# Reading a Nanobody Interface on a Peptidase C39 Domain

## The surface under the binder

The patch of target covered by this binder is built mostly from loops, and its character is strongly charged. One loop carries several basic side chains with an acidic one among them. A second loop is rich in aspartates, with a phenylalanine and a leucine between and beside them. A binder here must answer charge with charge and still find something greasy to rest on.

The target is a Peptidase C39 domain-containing protein from *Escherichia coli*; the C39 family consists of cysteine proteases. The binder is a nanobody, a single antibody domain that reaches its target through loops called CDRs. Both chains are numbered sequentially from the first residue shown, not by an antibody scheme.

Target sequence: MSCWEQSCRVQKVMQRDRLGCGVACAAMVSGKPYGVVRQLFVDNGIGARKKRPLATNFSEMQYALALLGIESELKRWSTWDAVEGLGIVAVNNGQGTASRNWHWVVAERHTSFGVVLHDPDFDLPSFSSAPPGVHCHPFSEYQARKSWIRIVPRGSHG

Starting binder sequence: QVQLVESGGGLVQAGDSLTLSCAASGRTLEDYTMGWFRQHPGKEREFVASIRMLTGRTYYADSVKGRFTISRDDVKNMVYLQMNSLKPEDTAVYYCAAKNSDTTGIGATVYQYWGQGTQVTVSS

A model of the two together, with the target as the first chain:
């Protein structure tokens, strides 16, 4: 495991369903295995769509997080600088900005590498300030949509 | 348990196009990322392009971006590499490869299954 991976807030989880990016993101932020989170989605009707199973909207994602004991806050998107901790960000999926469909990624603020993106549909990391010698997917390829989900740290309530 | 067979290589002139094909056998290819690698004479294999079979997500080496296109045919279990605007520098043996999509990285060492290779020669 590389130095940058060890210092991340989450461990990356790859999606195992075609539309399973929401499941994977919830798994990353909860620390639960993909299959456990997938079953939680199924058992609670989250992403229960006939044509697009496991695809989720923002309220479904927050509901899933709440079932996992994770407090979250729906935020209007501004810039990547607004990511101060951990979040689940809706990004364009190549279907154009008019599409109701988007892709979920996890974003975290890293002490050394700016924002780190964990894309459950891509096996390379992305950094706003990349470490030298690390093979990366270009950070600029990710375009956030109008809203994102901020993960509330447990200690910061106080 | 995955067998890969490349075809479509040959001798072409600079500026030509060529399509490589990779026939894959196996029912669970959706668990795999399929990749194309190439090996120049006297050099190690280098990454060219990949496609996640589950989602169709693609990735390209900078040296081929905009000229090469990886694609799939899920029904036929085929992966293709469309190579346009070929240059003499593209001369190499091209390999189709597969890795489990849960494995991170793009280096040749993370790919488990390999085809035999097909020669592409681009003359000036």
């Amino acid at each position: 495991m590389s130095c940058w991976e060890q210092s991340c807030r989450v461990q990356k989880v790859m999606q195992r369903d075609r539309l399973g990016c929401g499941v994977a993101c919830a798994a990353m932020v909860s620390g639960k295995p993909y299959g456990v989170v997938r079953q939680l989605f199924v058992d609670n009707g989250i992403g229960a769509r006939k044509k697009r199973p496991l695809a989720t909207n923002f309220s479904e994602m927050q509901y899933a997080l709440a079932l996992l004991g994770i407090e979250s806050e729906l935020k209007r998107w501004s810039t990547w600088d607004a990511v101060e901790g951990l979040g689940i960000v809706a990004v364009n999926n190549g279907q154009g900005t008019a599409s109701r469909n988007w892709h979920w990624v996890v974003a975290e603020r890293h002490t050394s590498f700016g924002v780190v993106l964990h894309d459950p549909d891509f096996d390379l990391p992305s950094f706003s300030s990349a470490p030298p010698g690390v093979h990366c997917h270009p950070f600029s390829e990710y375009q956030a949509r109008k809203s994102w989900i901020r993960i509330v740290p447990r200690g910061s309530h106080g | 348990q995955v067998q890969l067979v490349e075809s479509g290589g040959g001798l072409v002139q600079a500026g030509d196009s060529l399509t490589l094909s990779c026939a894959a056998s196996g029912r669970t290819l959706e668990d795999y990322t399929m990749g194309w690698f190439r090996q120049h004479p006297g050099k190690e294999r280098e990454f060219v392009a990949s496609i996640r079979m589950l989602t169709g997500r693609t990735y390209y080496a900078d040296s081929v971006k905009g000229r090469f296109t990886i694609s799939r045919d899920d029904v036929k279990n085929m992966v293709y590499l469309q190579m346009n605007s070929l240059k003499p520098e593209d001369t190499a043996v091209y390999y189709c490869a597969a890795k489990n999509s849960d494995t991170t990285g793009i280096g040749a060492t993370v790919y488990q299954y390999w085809g035999q290779g097909t020669q592409v020669t681009v003359s000036s």

On the target, the basic loop runs from K12 to R18, and the acidic loop from D119 to L124. H103, H135, H137 and Y142 lie nearby. In the starting design, the binder's CDR2 supplied R52, L54, T55, R57 and Y59, while CDR3 supplied K99, T104 and I106. R52 and T55 met the target's D121, R57 paired with D119, and K99 paired with D123. L54 lay along R16, D17 and R18.

Everything here comes from computation: none of these nanobodies was made or tested, and both the structures and the effects on binding are predictions. In each round, changes were made to the current lead, which was replaced only when a variant was predicted to bind better. The starting design was the first lead.

## CDR3 beside R16

The opening round changed S to M at position 101, in the binder's CDR3. The serine was small and polar, and it only brushed the target's M14. It is the S101M variant whose predicted binding is assessed here, and that binding was stronger than that of the current lead. M101 now lay against the target's R16, although T104 lost its contact with D123. A likely reason is size: methionine is long enough to cover part of the arginine, where serine was not. M101 was carried forward.

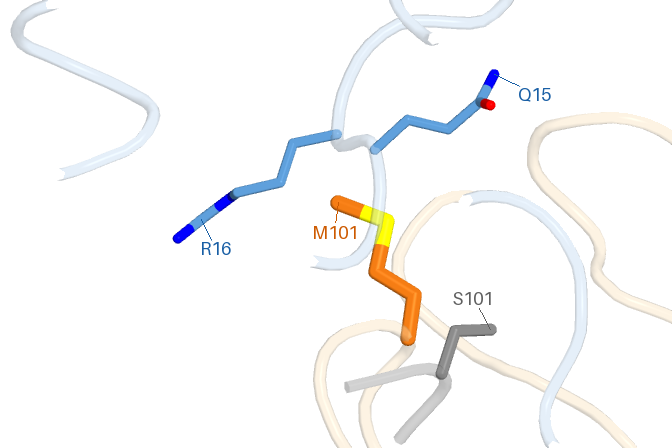
S101M in close-up, with the old side chain in gray, the new one in orange, and the target's Q15 and R16 in blue. Throughout, dashed lines are the polar contacts of just the one model drawn; only those that persist from model to model count as bonds in the text.

The next round took the same position from M to P. In the current lead, M101 rested on the target's R16. Let's talk about M101P: it was predicted to hurt binding. P101 still touched R16, and the binder's D31 even gained a salt bridge to that arginine, while R52 lost its packing against D121. Proline is shorter and more rigid than methionine, which may have cost more than the new salt bridge returned. M101 stayed.

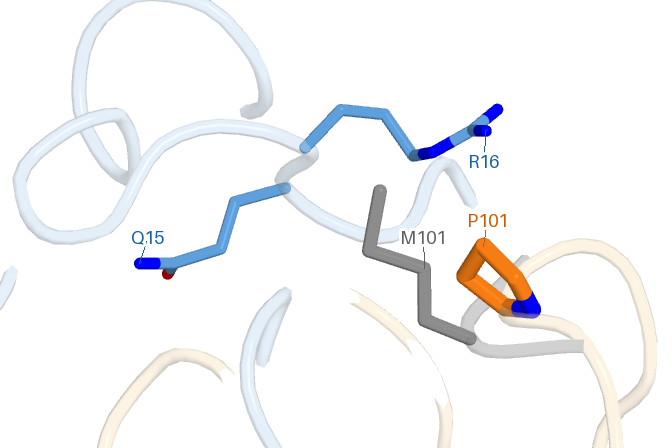
M101P in close-up, beside the target's Q15 and R16.

Attention then moved one residue along, with D to Q at position 102. D102 formed a salt bridge with the target's R16 and packed against it. Bottom line on D102Q: predicted binding was essentially unaffected. Q102 kept touching R16 and replaced the salt bridge with a hydrogen bond. Elsewhere, R52 gained a salt bridge with D123 but lost its hydrogen bond to the backbone of Q15. Glutamine is uncharged but still polar, so its hydrogen bond may have made up for the lost charge pairing. With no predicted gain, the lead kept D102.

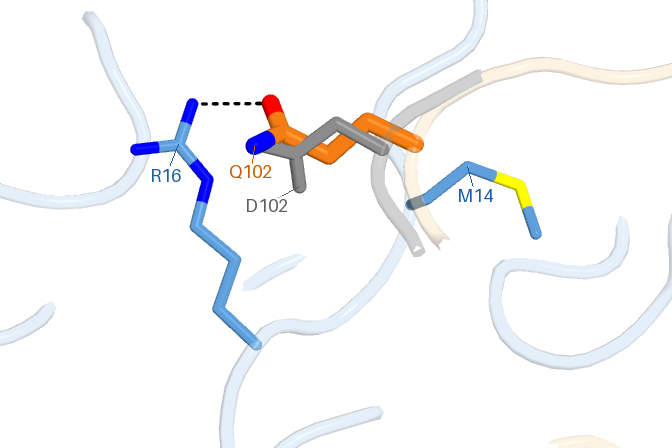
D102Q in close-up, beside the target's M14 and R16.

## The acidic loop and its neighbors

This round combined three changes: R to F at position 57 in CDR2, and K to R at position 99 and D to N at position 102 in CDR3. R57 made salt bridges with the target's D119 and D121, a hydrogen bond to the backbone of D121, and contacts with D121 and F122. K99 paired with D123, and D102 with R16. Relative to the current lead, the trio seemed to disfavor complex formation strongly, according to the prediction. F57 lay against Q95, D121 and F122, with no charge to offer the aspartates. R99 kept the salt bridge to D123, while N102 touched R16 without one. Lost charge pairing is a plausible cause, but the round can't divide the blame among the three. None was kept.

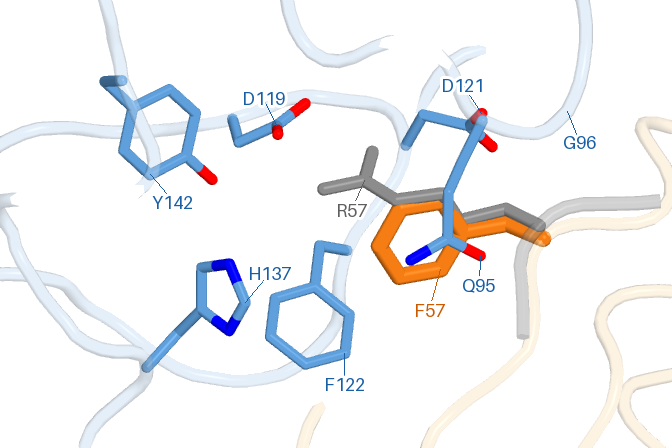
R57F in close-up, among the target's Q95, G96, D119, D121, F122, H137 and Y142.

Another set of three followed: M to I at position 34 in CDR1, Y to M at position 59 in CDR2, and T to L at position 104 in CDR3. M34 had no steady contact with the target. Y59 packed against F122 and L124 and hydrogen-bonded to H135, while T104 rested on M14. After these changes, the binder was predicted to bind more tightly. M59 gave up the hydrogen bond but touched D123 as well as F122 and L124. L104 reached K12 in addition to M14, and I34 remained without steady contact. The added greasy surface at 59 and 104 may have helped, though the three effects can't be separated. All three changes entered the current lead.

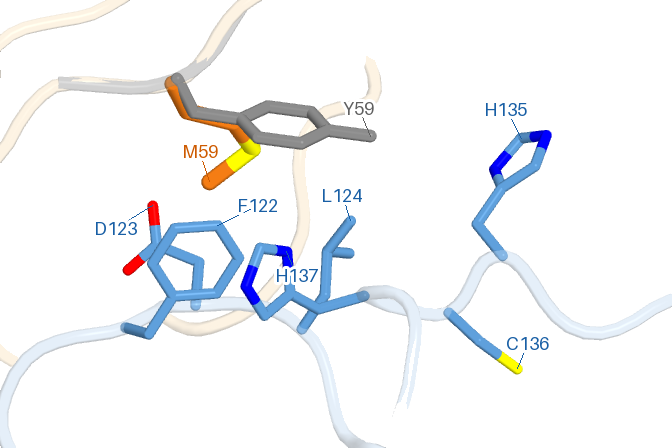
Y59M in close-up, among the target's F122, D123, L124, H135, C136 and H137.

## CDR2 between the two loops

The next changes were all in CDR2: L to E at position 54, G to Y at position 56, and T to H at position 58. L54 lay across the target's R16, D17 and R18. G56 had no steady contact, and T58 only grazed F122. It is this triple variant whose predicted binding is assessed here, and that binding was weaker than that of the current lead. E54 kept D17 and R18 but lost R16, Y56 merely brushed R18, and H58 touched F122 as lightly as before. I106 picked up a contact with D123. Putting a negative charge next to D17 may have been unfavorable, but the other two changes could have contributed. The lead was unchanged.

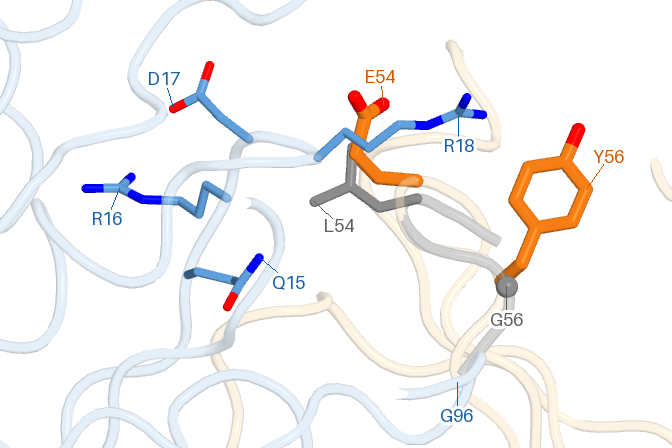
L54E and G56Y in close-up, among the target's Q15, R16, D17, R18 and G96.

Then came T to I at position 55, R to L at position 57, and L to F at position 104. T55 packed against the target's R18 and D121 and hydrogen-bonded to D121. R57 held D119 and D121 through its charge, and L104 rested on K12 and M14. Let's talk about this combination: it was predicted to hurt binding badly. The model also failed to settle on a dependable placement for the variant, so no new contacts can be read from it. Two polar partners of the acidic loop had become greasy at once, a plausible cause, though F104 may have mattered too. The changes were dropped.

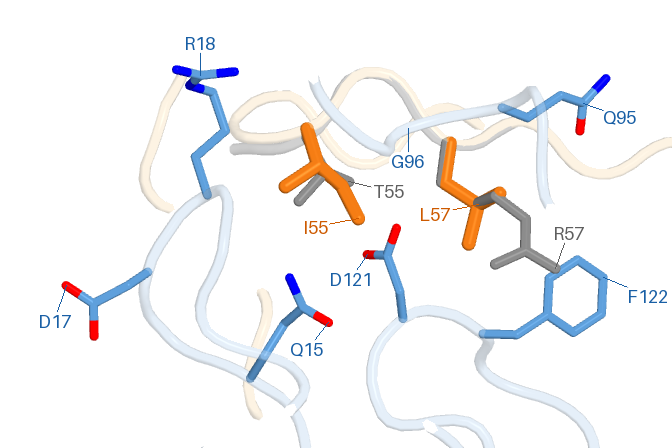
R57L and T55I laid onto the earlier design's pose, near the target's Q15, D17, R18, Q95, G96, D121 and F122.

A single change came next, M to W at position 53. M53 had no steady contact with the target, despite sitting between the contact residues R52 and L54. Bottom line on M53W: predicted binding was about the same. W53 also found no steady contact. Nearby, the backbone of L54 gained a hydrogen bond to the target's R18, while the binder's R72 came close to that same arginine, like charge facing like. A side chain that doesn't touch the target has little direct means of changing binding, which fits the result. M53 remained in the lead.

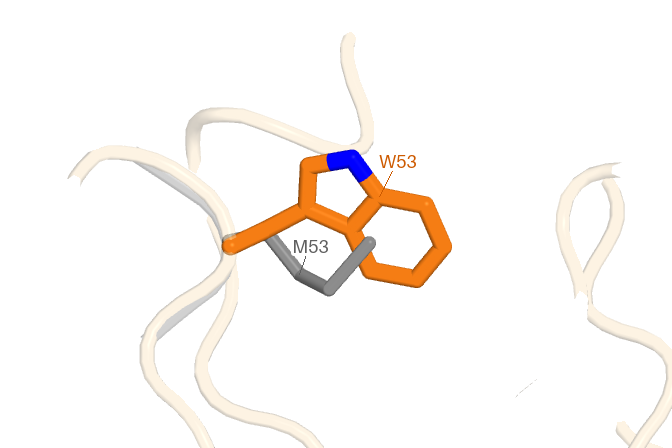
M53W in close-up, with no target residue near enough to be drawn.

The following round joined R to M at position 52 and L to N at position 54 with G to R at position 105 in CDR3. R52 paired with the target's D121, touched M14, and hydrogen-bonded to the backbone of Q15. L54 covered R16, D17 and R18, and G105 just grazed D123. Relative to the current lead, this combination seemed, by prediction, to disfavor complex formation strongly. Again the model gave no trustworthy placement, leaving the new contacts unknown. Methionine can't replace arginine's charge opposite D121, which probably contributed, but the three changes remain entangled. The lead stood.

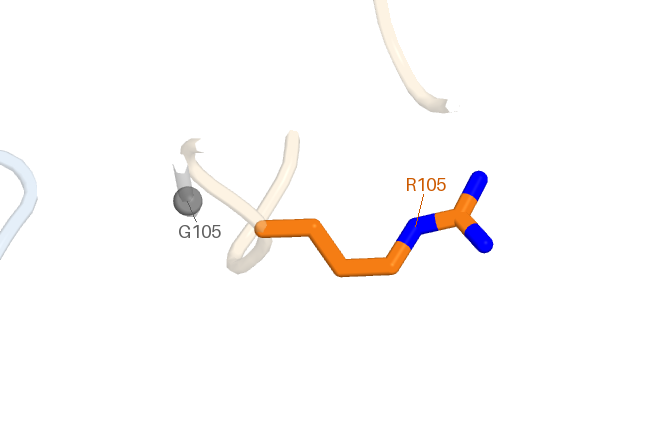
G105R laid onto the earlier design's pose, with no target residue near enough to be drawn.

Position 58 was then changed alone, from T to D. T58 made only glancing contact with the target's F122. After T58D, the binder was predicted to bind much as before. D58 touched F122 just as lightly. Such a slight contact probably leaves this side chain little influence, even when it gains a charge. T58 was retained.

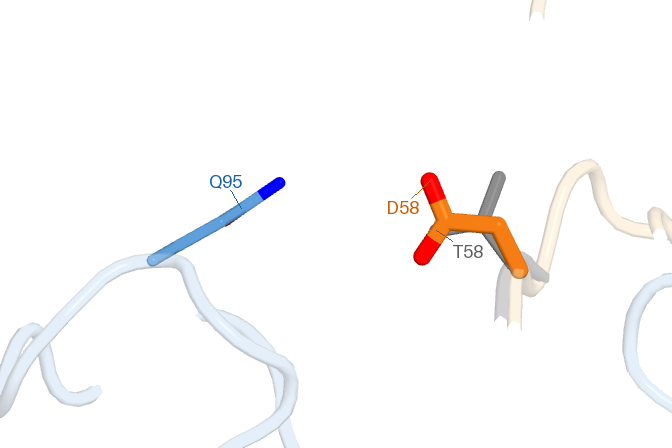
T58D in close-up, beside the target's Q95.

Position 55 also had a round to itself, with T to V. T55 packed against the target's R18 and D121 and hydrogen-bonded to D121. It is the T55V variant whose predicted binding is assessed here, and that binding was far weaker than that of the current lead. V55 still touched both residues, but its hydrogen bond was gone, and R57 lost its own to the backbone of D121. Valine is close to threonine in size but has no hydroxyl, so the missing polar contact is the likeliest reason. T55 stayed.

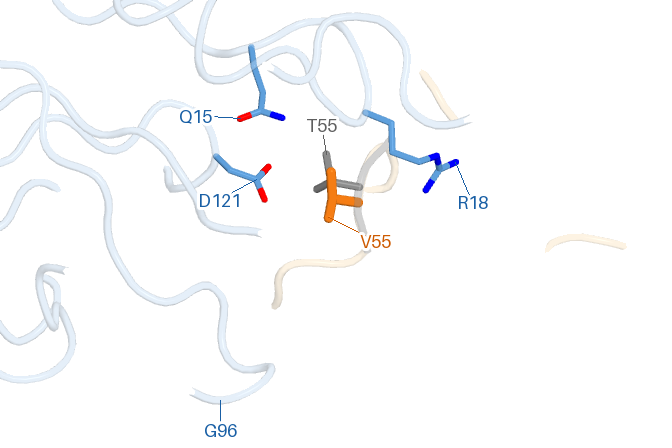
T55V in close-up, among the target's Q15, R18, G96 and D121.

Next, T to L at position 55 and R to S at position 57 were combined with G to R at position 105. As before, T55 and R57 both engaged D121, R57 also paired with D119, and G105 grazed D123. Let's talk about this trio: it was predicted to hurt binding severely. L55 kept its packing on R18 and D121 without the hydrogen bond. S57 hydrogen-bonded to D121 and touched F122 but had no charge for D119, and R105 merely brushed M1. L54 gained contact with Q15 and a backbone hydrogen bond to R18. The lost polar and charged contacts offer a likely explanation, without showing each change's share. The lead was not altered.

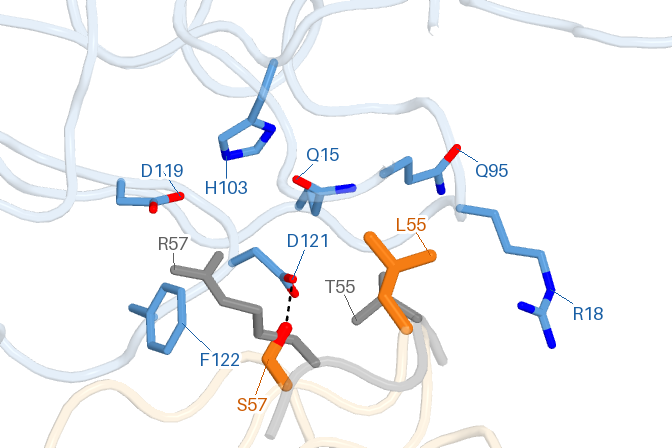
R57S and T55L in close-up, among the target's Q15, R18, Q95, H103, D119, D121 and F122.

## Both CDRs around the basic loop

This round changed L to F at position 54, M to F at position 101, and D to E at position 102. L54 covered the target's R16, D17 and R18, while M101 and D102 both lay against R16. Bottom line on the combination: much poorer predicted binding. F54 lost R18, F101 still packed on R16, and E102 touched R16 and formed a salt bridge with it. R52 lost its hydrogen bond to the Q15 backbone, and L104 its contact with K12. The bulk of two phenylalanines may have fitted poorly, but the contacts don't settle which change did the harm. All three were set aside.

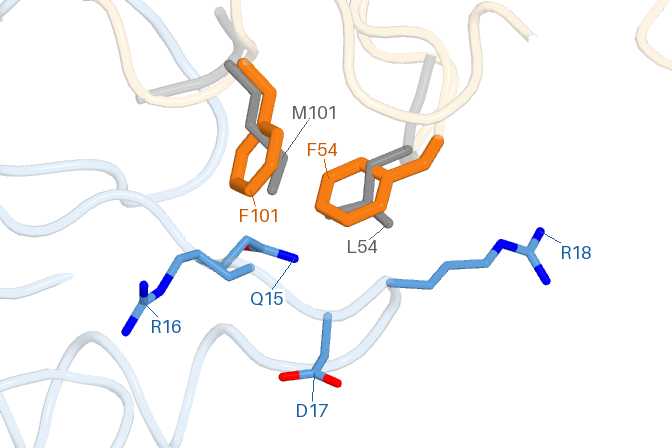
L54F and M101F in close-up, among the target's Q15, R16, D17 and R18.

G to N at position 56, T to A at position 58, and M to D at position 101 were tried together next. G56 had no steady contact, T58 grazed F122, and M101 packed on R16. Relative to the current lead, the set seemed to disfavor complex formation, again as a prediction. N56 remained without steady contact and A58 still grazed F122, while D101 only brushed M14 and Q15. D102 lost its packing on R16, and R57 its hydrogen bond to the D121 backbone. Aspartate is shorter than methionine and offers less greasy surface, a possible reason, though the changes weren't tested apart. M101 was kept, along with G56 and T58.

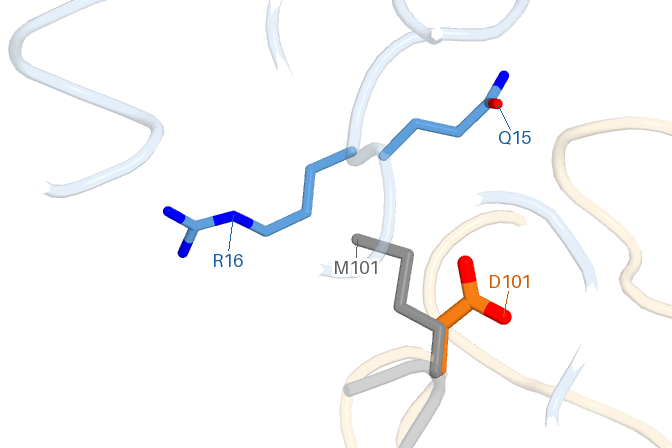
M101D in close-up, beside the target's Q15 and R16.

## The far end of CDR3 and the edge of CDR2

V to I at position 110 altered a CDR3 residue with no steady contact with the target. After V110I, the binder was predicted to bind more tightly. I110 made no steady contact either. R52 gained a salt bridge with D123 but lost its hydrogen bond to the Q15 backbone, and L104 lost its contact with K12. This mixed exchange doesn't clearly explain the gain. I110 joined the current lead.

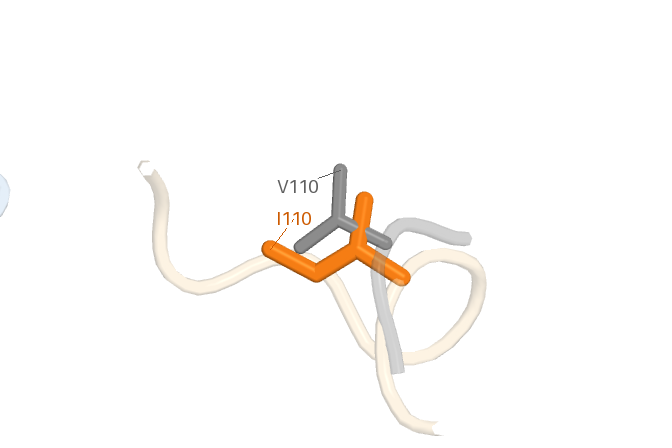
V110I in close-up, with no target residue near enough to be drawn.

R to Y at position 57 then tested that CDR2 position alone. R57 formed a salt bridge with the target's D119, hydrogen-bonded to the backbone of D121, and packed against D121 and F122. It is the R57Y variant whose predicted binding is assessed here, and that binding was far weaker than that of the current lead. Y57 touched Q95, D121 and F122 but lost the salt bridge and the hydrogen bond. R52 gained M14 and lost its salt bridge with D123, while L104 regained K12. Tyrosine has no positive charge to offer D119, the likeliest reason that its packing wasn't enough. R57 was kept.

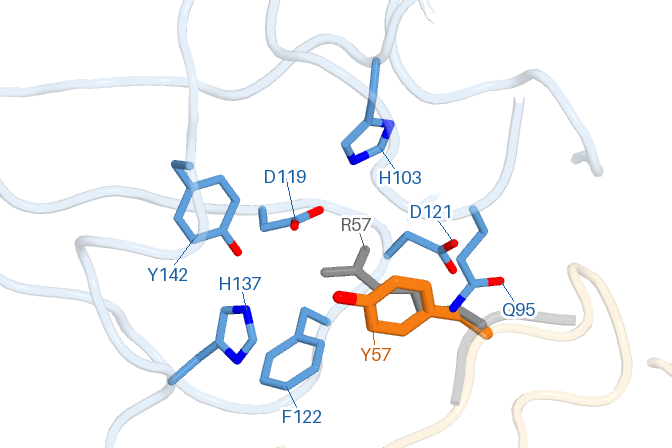
R57Y in close-up, among the target's Q95, H103, D119, D121, F122, H137 and Y142.

## The design that came through

The overall best was the lead carrying M34I, Y59M, S101M, T104L and V110I, predicted to bind far better than the starting design.

Final binder sequence: QVQLVESGGGLVQAGDSLTLSCAASGRTLEDYTIGWFRQHPGKEREFVASIRMLTGRTMYADSVKGRFTISRDDVKNMVYLQMNSLKPEDTAVYYCAAKNMDTLGIGATIYQYWGQGTQVTVSS

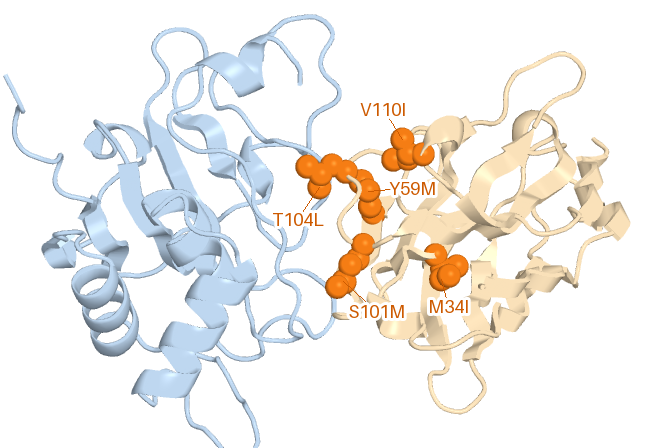
The whole final complex, with the target in pale blue, the binder in pale orange, and the side chains that differ from the start shown as orange spheres.

## What this target wants from a binder

The predictions favor a positive side chain facing the acidic loop, above all R57. Tyrosine alone there was predicted to be very costly, and phenylalanine, leucine and serine all appeared in combinations that fared badly. R52 and K99 also pair with aspartates. R52 was replaced only within a failed combination, and arginine at 99 kept its salt bridge in another, so neither position was truly isolated.

Position 55 favors a small side chain with a hydroxyl. Valine alone was predicted to do great harm while still packing, and isoleucine and leucine appeared only in losing sets. At 54, leucine suits the mixed surface of R16, D17 and R18; glutamate, asparagine and phenylalanine all came in losing combinations, so the evidence is suggestive.

Near R16, the predictions favor methionine at 101 over serine or proline. Position 102 seems to need a polar partner for R16, with aspartate and glutamine about equal. Methionine at 59 and leucine at 104 arrived in a winning set with M34I, so greasy contact there looks promising but unproven.

Positions 53 and 58 tolerated the single changes tried, while isoleucine at 110 was favored without touching the target. The main thing to avoid is trading the polar contacts with D119 and D121 for greasy or aromatic packing alone. Arginine at 105 also merits caution, since it appeared only in combinations predicted to bind much worse.